The target is a DUF4364 domain-containing protein from Acidobacteriota.

Target sequence: MDVYRKILVKLYEVTGGKQSNTVDFIDLVKGEGFYPSYDDILKQLTESAWITETSKQDSVQITHWGVKEAKKALAGGGVNSRELERNANRLKSEIKEFLVMTEEFVADLSEEKFKEVDKKLAVVKKAIDKLKPNF

Starting minibinder sequence: NNLSKEEQRLYREALIVIQKNLIRRIKELIAKSGGKNEELKNTLREAEQILEVLEKGPDLKKMERLAAQQKKIQAEVARQAQ

Co-folded model of the target and the binder:
């Protein structure tokens, strides 16, 4: 996670995601150990529209775009985001296979084909269950 | 940029005019949506915050950041207006 998203996530945490909460941004950036980069961090987060500066010097509020980006960063710490995407793609693949099996059952209304459909439904459910903890 | 105090004041006044027009446009889009577009409502709140800050007389560096943020909001509003 880059420094900009690290600071944004911390801002999200201290505000609880509430856009009305005002935070001393110098203290936040200093507390995270990035004070030498303060001007750059302020510039980048403001220009990305993830934060809004207030009339009080060095005070900021998180925007709704900043909340969305912070949640994305938290949910998808690099490895977790790739895993989430893989699991979502796996579910898509399993649903496609399930559809094919139901079509085969319609063409052959046998106990054997029905058991195959029933078995595949369990696989689809397991794929959904892998995604549930992320939501 | 090394602007005189008068030039900085004129710059701020221009940003304020642009921001007031932007807020009016956002309010019009919200009204057309029947008040149901939460994205635009959040954008409006944030745009009003920028106006408040501009009216308090920010220094040049802060005005430049606010101007950049104003451009981002203009682009988002244009995208939502289709």
């Amino acid at each position: 996670m880059d420094v900009y998203r690290k600071i944004l996530v911390k801002l999200y945490e201290v505000t609880g995601g509430k856009q009305s909460n005002t935070v001393d941004f110098i203290d936040l950036v200093k507390g995270e150990g990035f004070y030498p980069s303060y001007d750059d961090i302020l510039k980048q987060l403001t220009e990305s529209a993830w934060i809004t500066e207030t009339s009080k010097q060095d005070s900021v509020q998180i925007t709704h775009w900043g909340v969305k980006e912070a949640k994305k960063a938290l949910a998808g710490g690099g490895v977790n985001s790739r895993e989430l995407e893989r699991n979502a793609n796996r579910l898509k693949s399993e649903i496609k296979e399930f559809l094919v099996m139901t079509e085969e059952f319609v063409a052959d209304l046998s106990e054997e084909k029905f058991k195959e459909v029933d078995k595949k439904l369990a696989v689809v459910k397991k794929a959904i269950d892998k995604l549930k903890p992320n939501f | 940029n090394n602007l005189s105090k008068e030039e900085q004041r004129l710059y701020r006044e221009a940003l304020i005019v642009i921001q007031k027009n932007l807020i009016r446009r956002i309010k019009e889009l919200i009204a057309k949506s029947g008040g149901k577009n939460e994205e635009l409502k959040n954008t409006l709140r944030e745009a009003e915050q920028i106006l408040e800050v501009l009216e308090k007389g920010p220094d040049l560096k802060k005005m430049e950041r606010l101007a950049a943020q104003q451009k981002k909001i203009q682009a988002e509003v244009a995208r939502q207006a289709q």

Every structure and every verdict on binding here is computed rather than measured.

## Round 1: I50H

If the I50H variant were made, would it lose grip on the target? Yes, its predicted grip loosens, so the starting design remains the baseline. Ile50, in binder helix 2, only grazes target Thr52, and histidine finds no steady partner. Binder Glu39 also loses its hydrogen bond to target Trp65. A polar ring may fit this spot poorly.

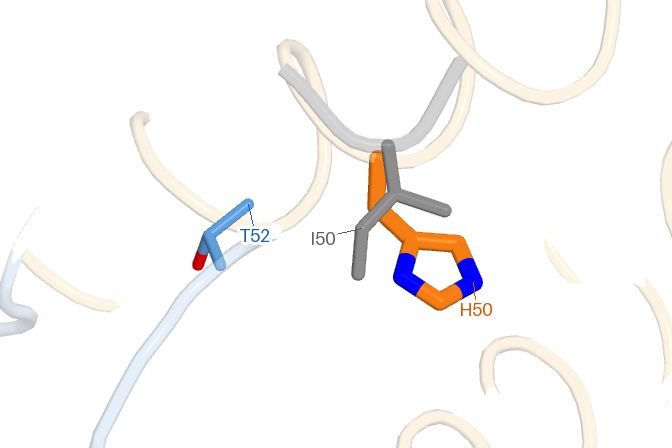
I50H beside target Thr52, with the old side chain gray, the new one orange and target residues blue. Dashes in these pictures mark polar contacts in a single prediction; a bond that most other predictions lack is treated as absent in the text.

## Round 2: R65Y

Is R65Y worse at binding the target than the baseline? Yes, it is predicted to be far worse. Arg65, in binder helix 3, lies against target Leu42, Lys43 and Thr46 and forms a salt bridge with Glu53. The tyrosine variant cannot be placed reliably, probably because it lacks arginine's charge and flexible reach.

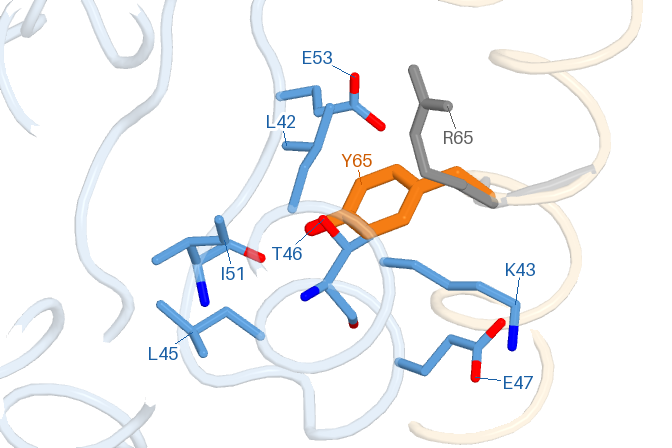
R65Y laid onto the earlier design's pose, near target Leu42, Lys43, Thr46 and Glu53.

## Round 3: T43I

Is T43I going to bind the target worse? No, it is predicted to bind better, and it becomes the baseline. Thr43, in binder helix 2, scarcely reaches target His64 and Trp65, whereas isoleucine settles against Trp65. A larger, nonpolar side chain plausibly suits that aromatic surface.

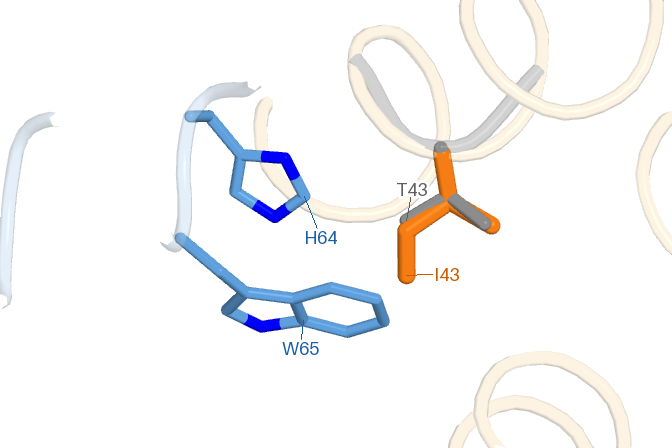
T43I beside target His64 and Trp65.

## Round 4: E46Q

Would E46Q loosen the binder's grip? No, the modelled grip stays about the same, and the baseline stands. Glu46, in binder helix 2, rests on target Thr63 and His64, hydrogen bonding to the histidine's backbone and side chain. Glutamine keeps only the Thr63 contact, while binder Gln69 trades packing against target Thr46 for a bond to its backbone. Glutamate's bonds seem dispensable here.

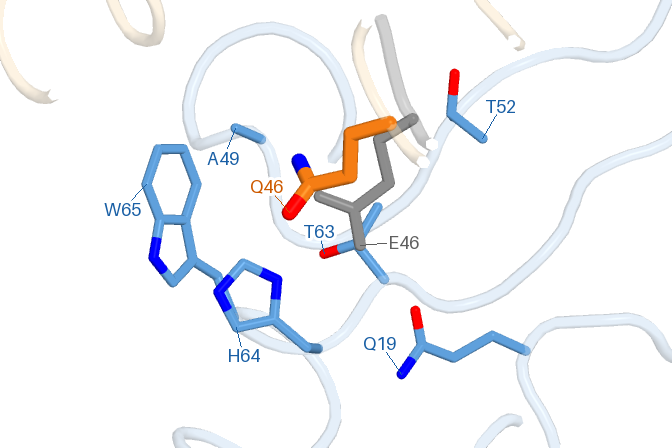
E46Q with target Thr63, His64 and their neighbours.

## Round 5: V53S

Is V53S a worse binder than the baseline? Yes, far worse in the prediction. Val53, in binder helix 2, sits against target loop residue Thr54, and with serine no dependable complex emerges. The smaller, polar side chain probably gives up useful nonpolar contact.

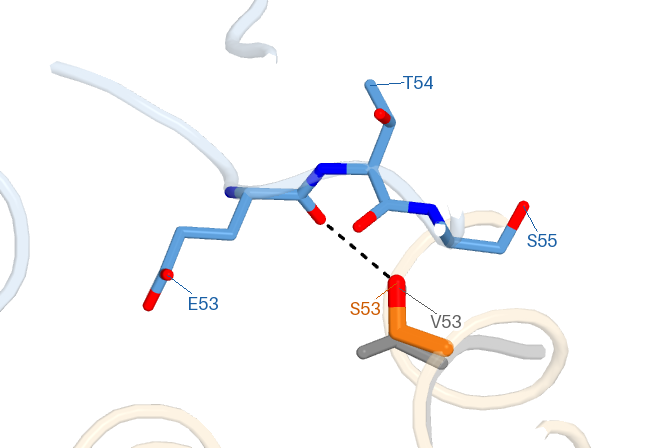
V53S beside target Glu53, Thr54 and Ser55.

## Round 6: K62R/K72S

Is K62R/K72S expected to bind worse? Yes, far worse, with no reliable placement. In baseline helix 3, Lys62 lies along target Glu53 and hydrogen bonds to the Thr54 backbone, while binder Lys72 touches target Ala49. Arginine keeps the charge but alters bonding geometry, and serine gives up both reach and charge. Either replacement could be responsible.

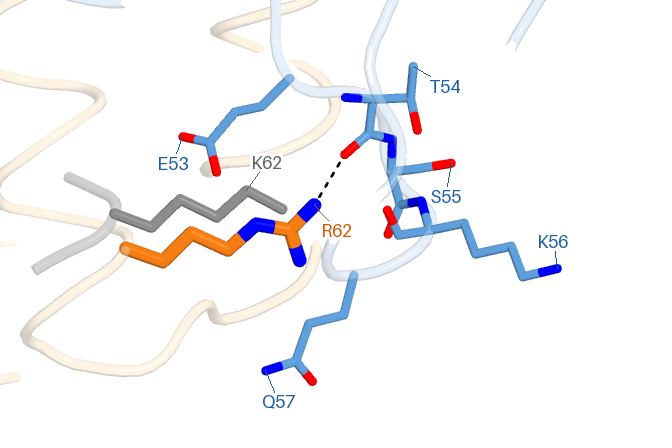
K62R near target Glu53, Thr54 and Ser55.

## Round 7: E76Q

If E76Q were made, would its grip weaken? Yes, the predicted grip loosens greatly. Glu76, in binder helix 3, leans on target Trp65, and the glutamine variant has no trustworthy pose. Glutamine removes the charge at nearly the same size, and the packing contact alone does not explain so large a loss.

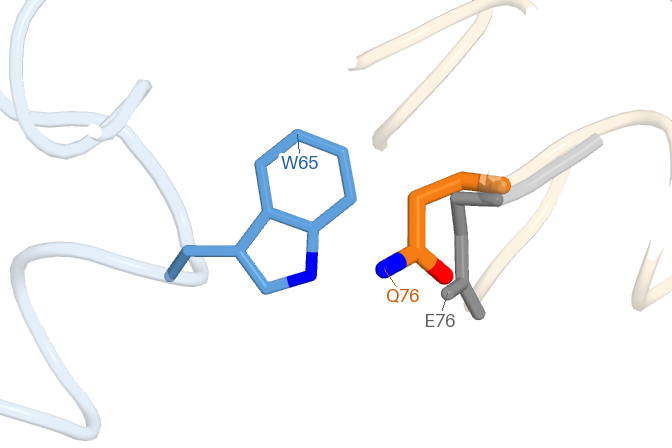
E76Q beside target Trp65.

## Round 8: Q49Y/V53T

Is Q49Y/V53T worse at binding than the baseline? Yes, it is computed to be far worse, and its placement is uncertain. In baseline helix 2, Gln49 meets target Thr52 and Val53 meets target Thr54. Tyrosine adds bulk, while threonine swaps a methyl for a hydroxyl. Polarity at binder position 53 may hurt, as with serine, but the effects cannot be separated.

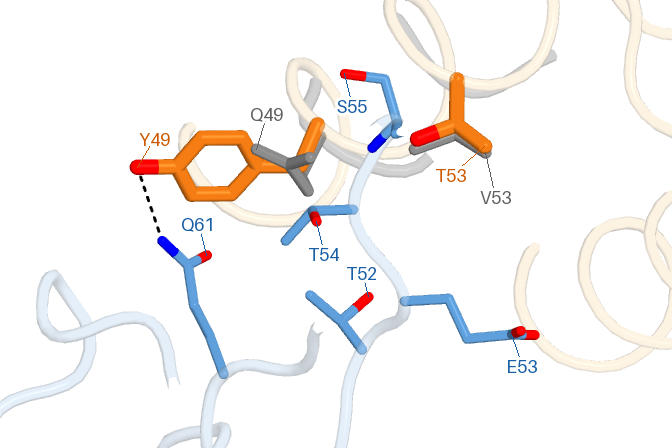
Q49Y/V53T near target Thr52, Thr54 and Gln61.

## Round 9: E39V

Is E39V going to bind worse? Yes, far worse by prediction. Glu39, in binder helix 2, hydrogen bonds to target His64 and Trp65. Valine's short, nonpolar side chain cannot make such bonds, which may be why no convincing complex appears.

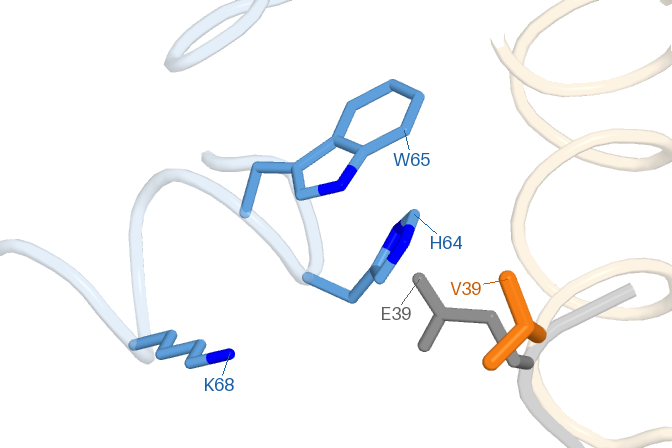
E39V with target His64, Trp65 and Lys68.

## Round 10: E46T/E76I

Would E46T/E76I lose grip on the target? No, its computed grip is about the same, and the baseline is kept. Binder Thr46 touches target Thr52 instead of Thr63 and His64, and binder Ile76 preserves the contact with target Trp65. Binder Gln49 and Gln69 lose contacts with target Thr52, though Gln69 gains a bond to the target's Thr46 backbone. In this pairing, position 76 manages without a charge.

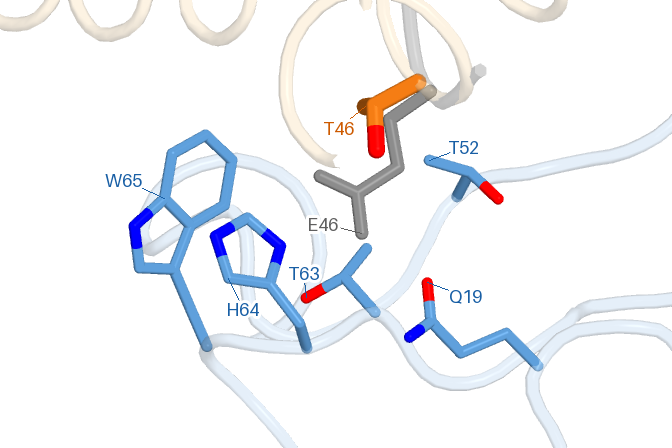
E46T among target Thr52, Thr63 and His64.

## Round 11: N42D

Is N42D worse at binding than the baseline? No, it is predicted to be better, and it is carried forward with T43I. Like asparagine, Asp42 in binder helix 2 rests against target His64. Binder Ile43 now reaches that histidine too, and binder Arg45 hydrogen bonds to target Gln19, although binder Glu39 loses its bond to target Trp65. A negative charge may suit the histidine's surroundings.

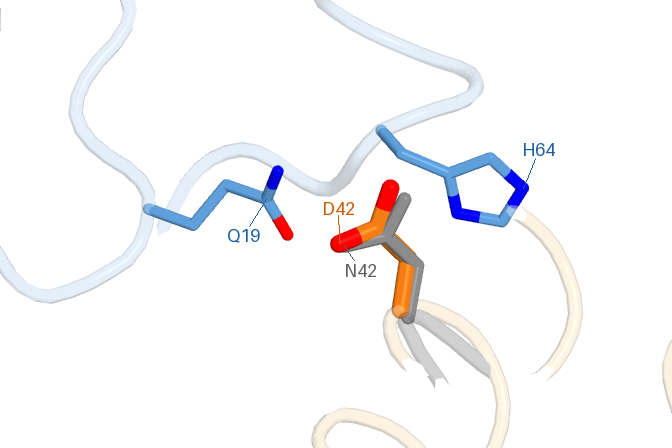
N42D with target Gln19 and His64.

## Round 12: Q49I/E64L

Is Q49I/E64L expected to bind worse? No, better, and both replacements join the baseline. Ile49, in binder helix 2, keeps glutamine's contact with target strand residue Thr52, perhaps matching its methyl group better. Position 64, in binder helix 3, has no steady target contact before or after, and binder Arg45 loses its bond to target Gln19. Neither replacement can be credited alone.

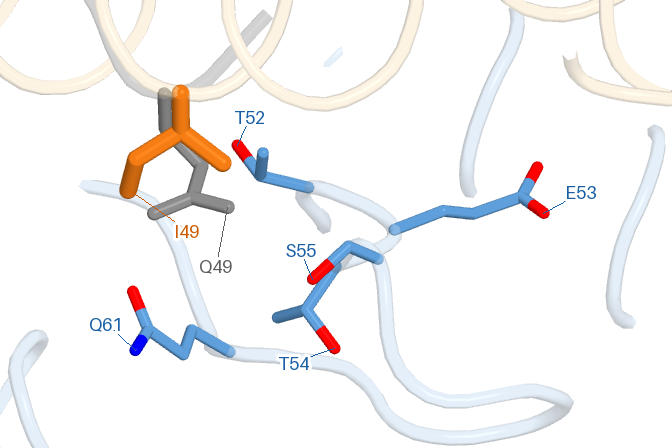
Q49I near target Thr52, Thr54 and Gln61.

## Round 13: E39I/I43V

If E39I/I43V were made, would it lose grip? Yes, the modelled grip is far weaker. In the baseline, Glu39 hydrogen bonds to target His64, and Ile43 covers target His64 and Trp65. The variant sits elsewhere, with Ile39 against target Ala88, Asn89 and Lys92, and Val43 against target Leu91, Lys92 and Ile95. Losing the glutamate may be enough, given E39V, though the smaller Val43 could contribute.

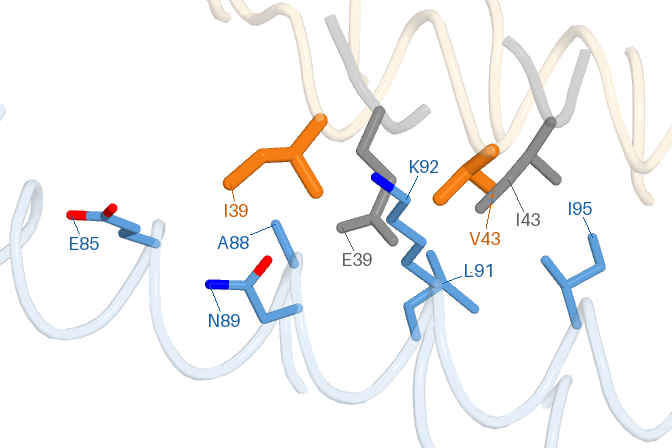
E39I/I43V with the old binder laid onto the new pose, near target Ala88, Asn89, Leu91, Lys92 and Ile95.

## Round 14: A68N/Q69N

Is A68N/Q69N a worse binder than the baseline? Yes, it is predicted to be far worse. In binder helix 3, Asn68 keeps alanine's contact with target Glu47 and adds a hydrogen bond. Binder Gln69 touches target Thr46 and Ala49 and bonds to the Ile51 backbone, whereas Asn69 bonds only to the target's Thr46 backbone. Shorter reach at position 69 is a plausible cause, but it is not tested alone.

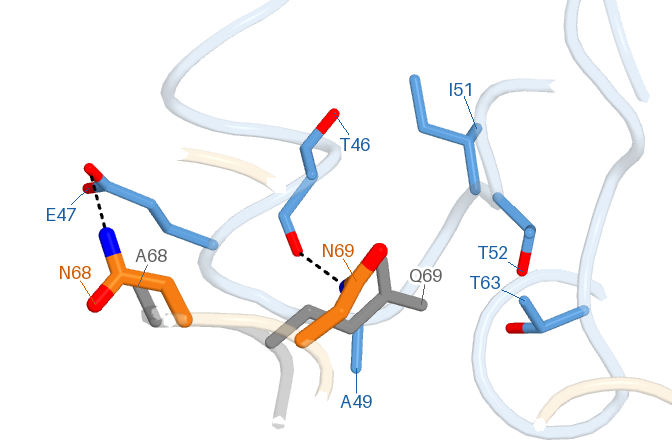
A68N/Q69N with target Thr46, Glu47, Ala49 and Ile51.

## Round 15: A68P

Is A68P going to bind worse? No, about equally in the prediction, so the baseline keeps Ala68. Alanine and proline both rest against target Glu47. Proline often strains a helix, but no clear penalty shows at this spot in binder helix 3.

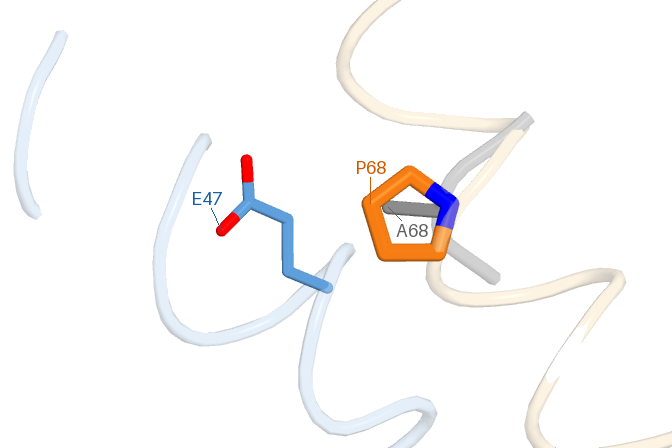
A68P beside target Glu47.

## Round 16: K62Y

Would K62Y loosen the grip? Yes, the predicted grip weakens greatly, leaving no reliable pose. Binder Lys62 runs along target Glu53 and bonds to the Thr54 backbone. A neutral, rigid ring probably cannot stand in for a flexible, positive side chain beside that acidic residue.

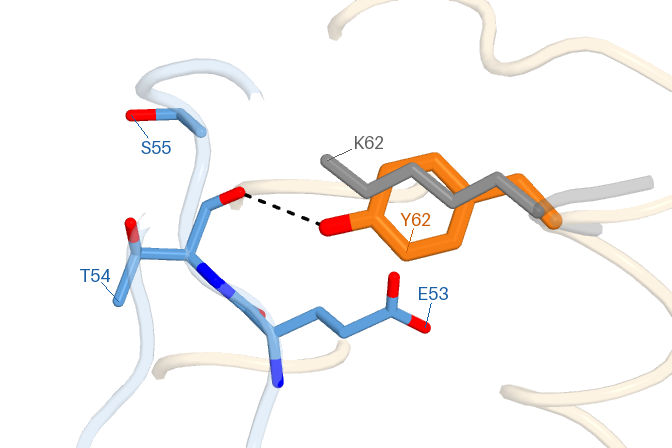
K62Y near target Glu53, Thr54 and Ser55.

## Round 17: E46F/R65F

Is E46F/R65F worse at binding than the baseline? Yes, it is computed to be far worse and cannot be placed with confidence. Phenylalanine can reproduce neither binder Glu46's hydrogen bonds to target His64 nor binder Arg65's salt bridge to target Glu53. R65Y suggests that losing arginine could suffice, though bulk at position 46 may also hurt.

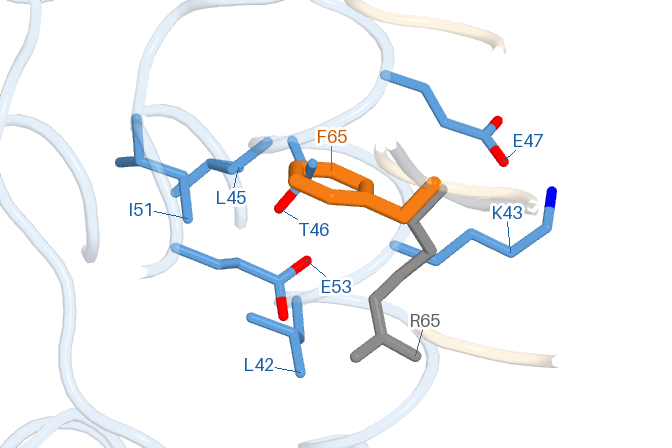
R65F laid onto the earlier design's pose, near target Leu42, Lys43, Thr46 and Glu53.

## Round 18: K72H

Is K72H expected to bind worse? Yes, worse, so the baseline stands. Lys72, in binder helix 3, only brushes target Glu47, Ser48 and Ala49. Histidine settles against target Ala49 and Trp65, and binder Arg45 regains a bond to target Gln19. These gains do not explain the decline, though losing a positive charge near target Glu47 might.

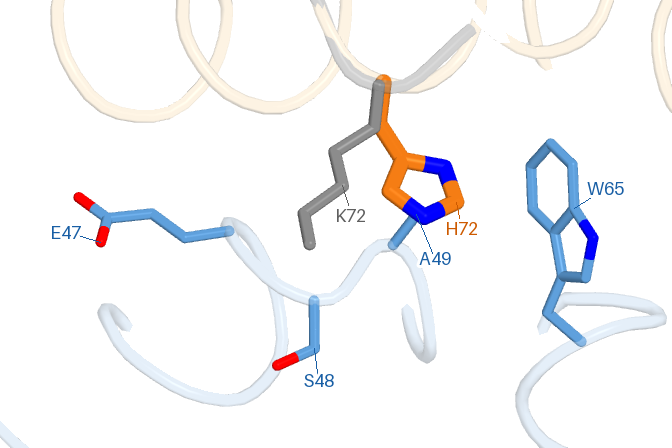
K72H with target Glu47, Ser48, Ala49 and Trp65.

## What the predictions favor

The best design carries N42D/T43I/Q49I/E64L and is predicted to bind far better than the start, with a confidently modelled interface.

Final sequence: NNLSKEEQRLYREALIVIQKNLIRRIKELIAKSGGKNEELKDILREAEIILEVLEKGPDLKKMLRLAAQQKKIQAEVARQAQ

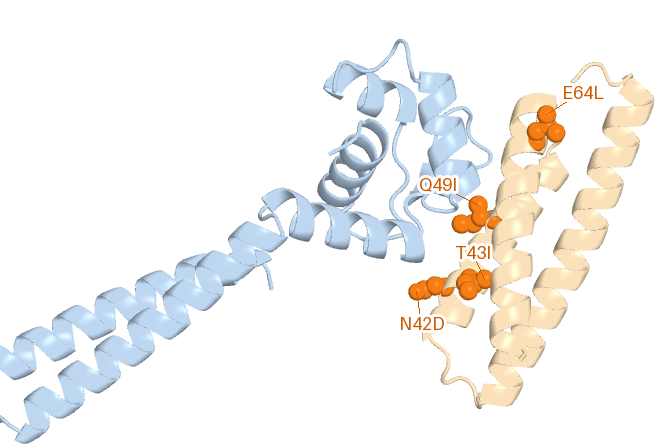
The whole final complex, with the target pale blue, the binder pale orange and side chains that differ from the start as orange spheres.

Around target His64 and Trp65, the predictions favor a binder helix 2 with acidic Glu39 and Asp42 beside a nonpolar Ile43. Farther along, facing target Thr52 and Thr54, they favor branched nonpolar side chains at binder positions 49 and 53, although Ile49's gain is seen only together with Leu64.

On binder helix 3, they favor long, positive Lys62 and Arg65 around target Glu53, lysine over histidine at position 72, and probably glutamine's reach at position 69 toward the target's Ile51 backbone. Binder position 76 lies against target Trp65 as glutamate or, alongside E46T, as isoleucine, but fares badly as glutamine. Glutamine at position 46 and proline at 68 are tolerated without gain.

The predictions argue against aromatic rings at binder positions 62 and 65, nonpolar residues at 39, small polar ones at 53 and histidine at 50. Added contacts alone do not guarantee better predicted binding.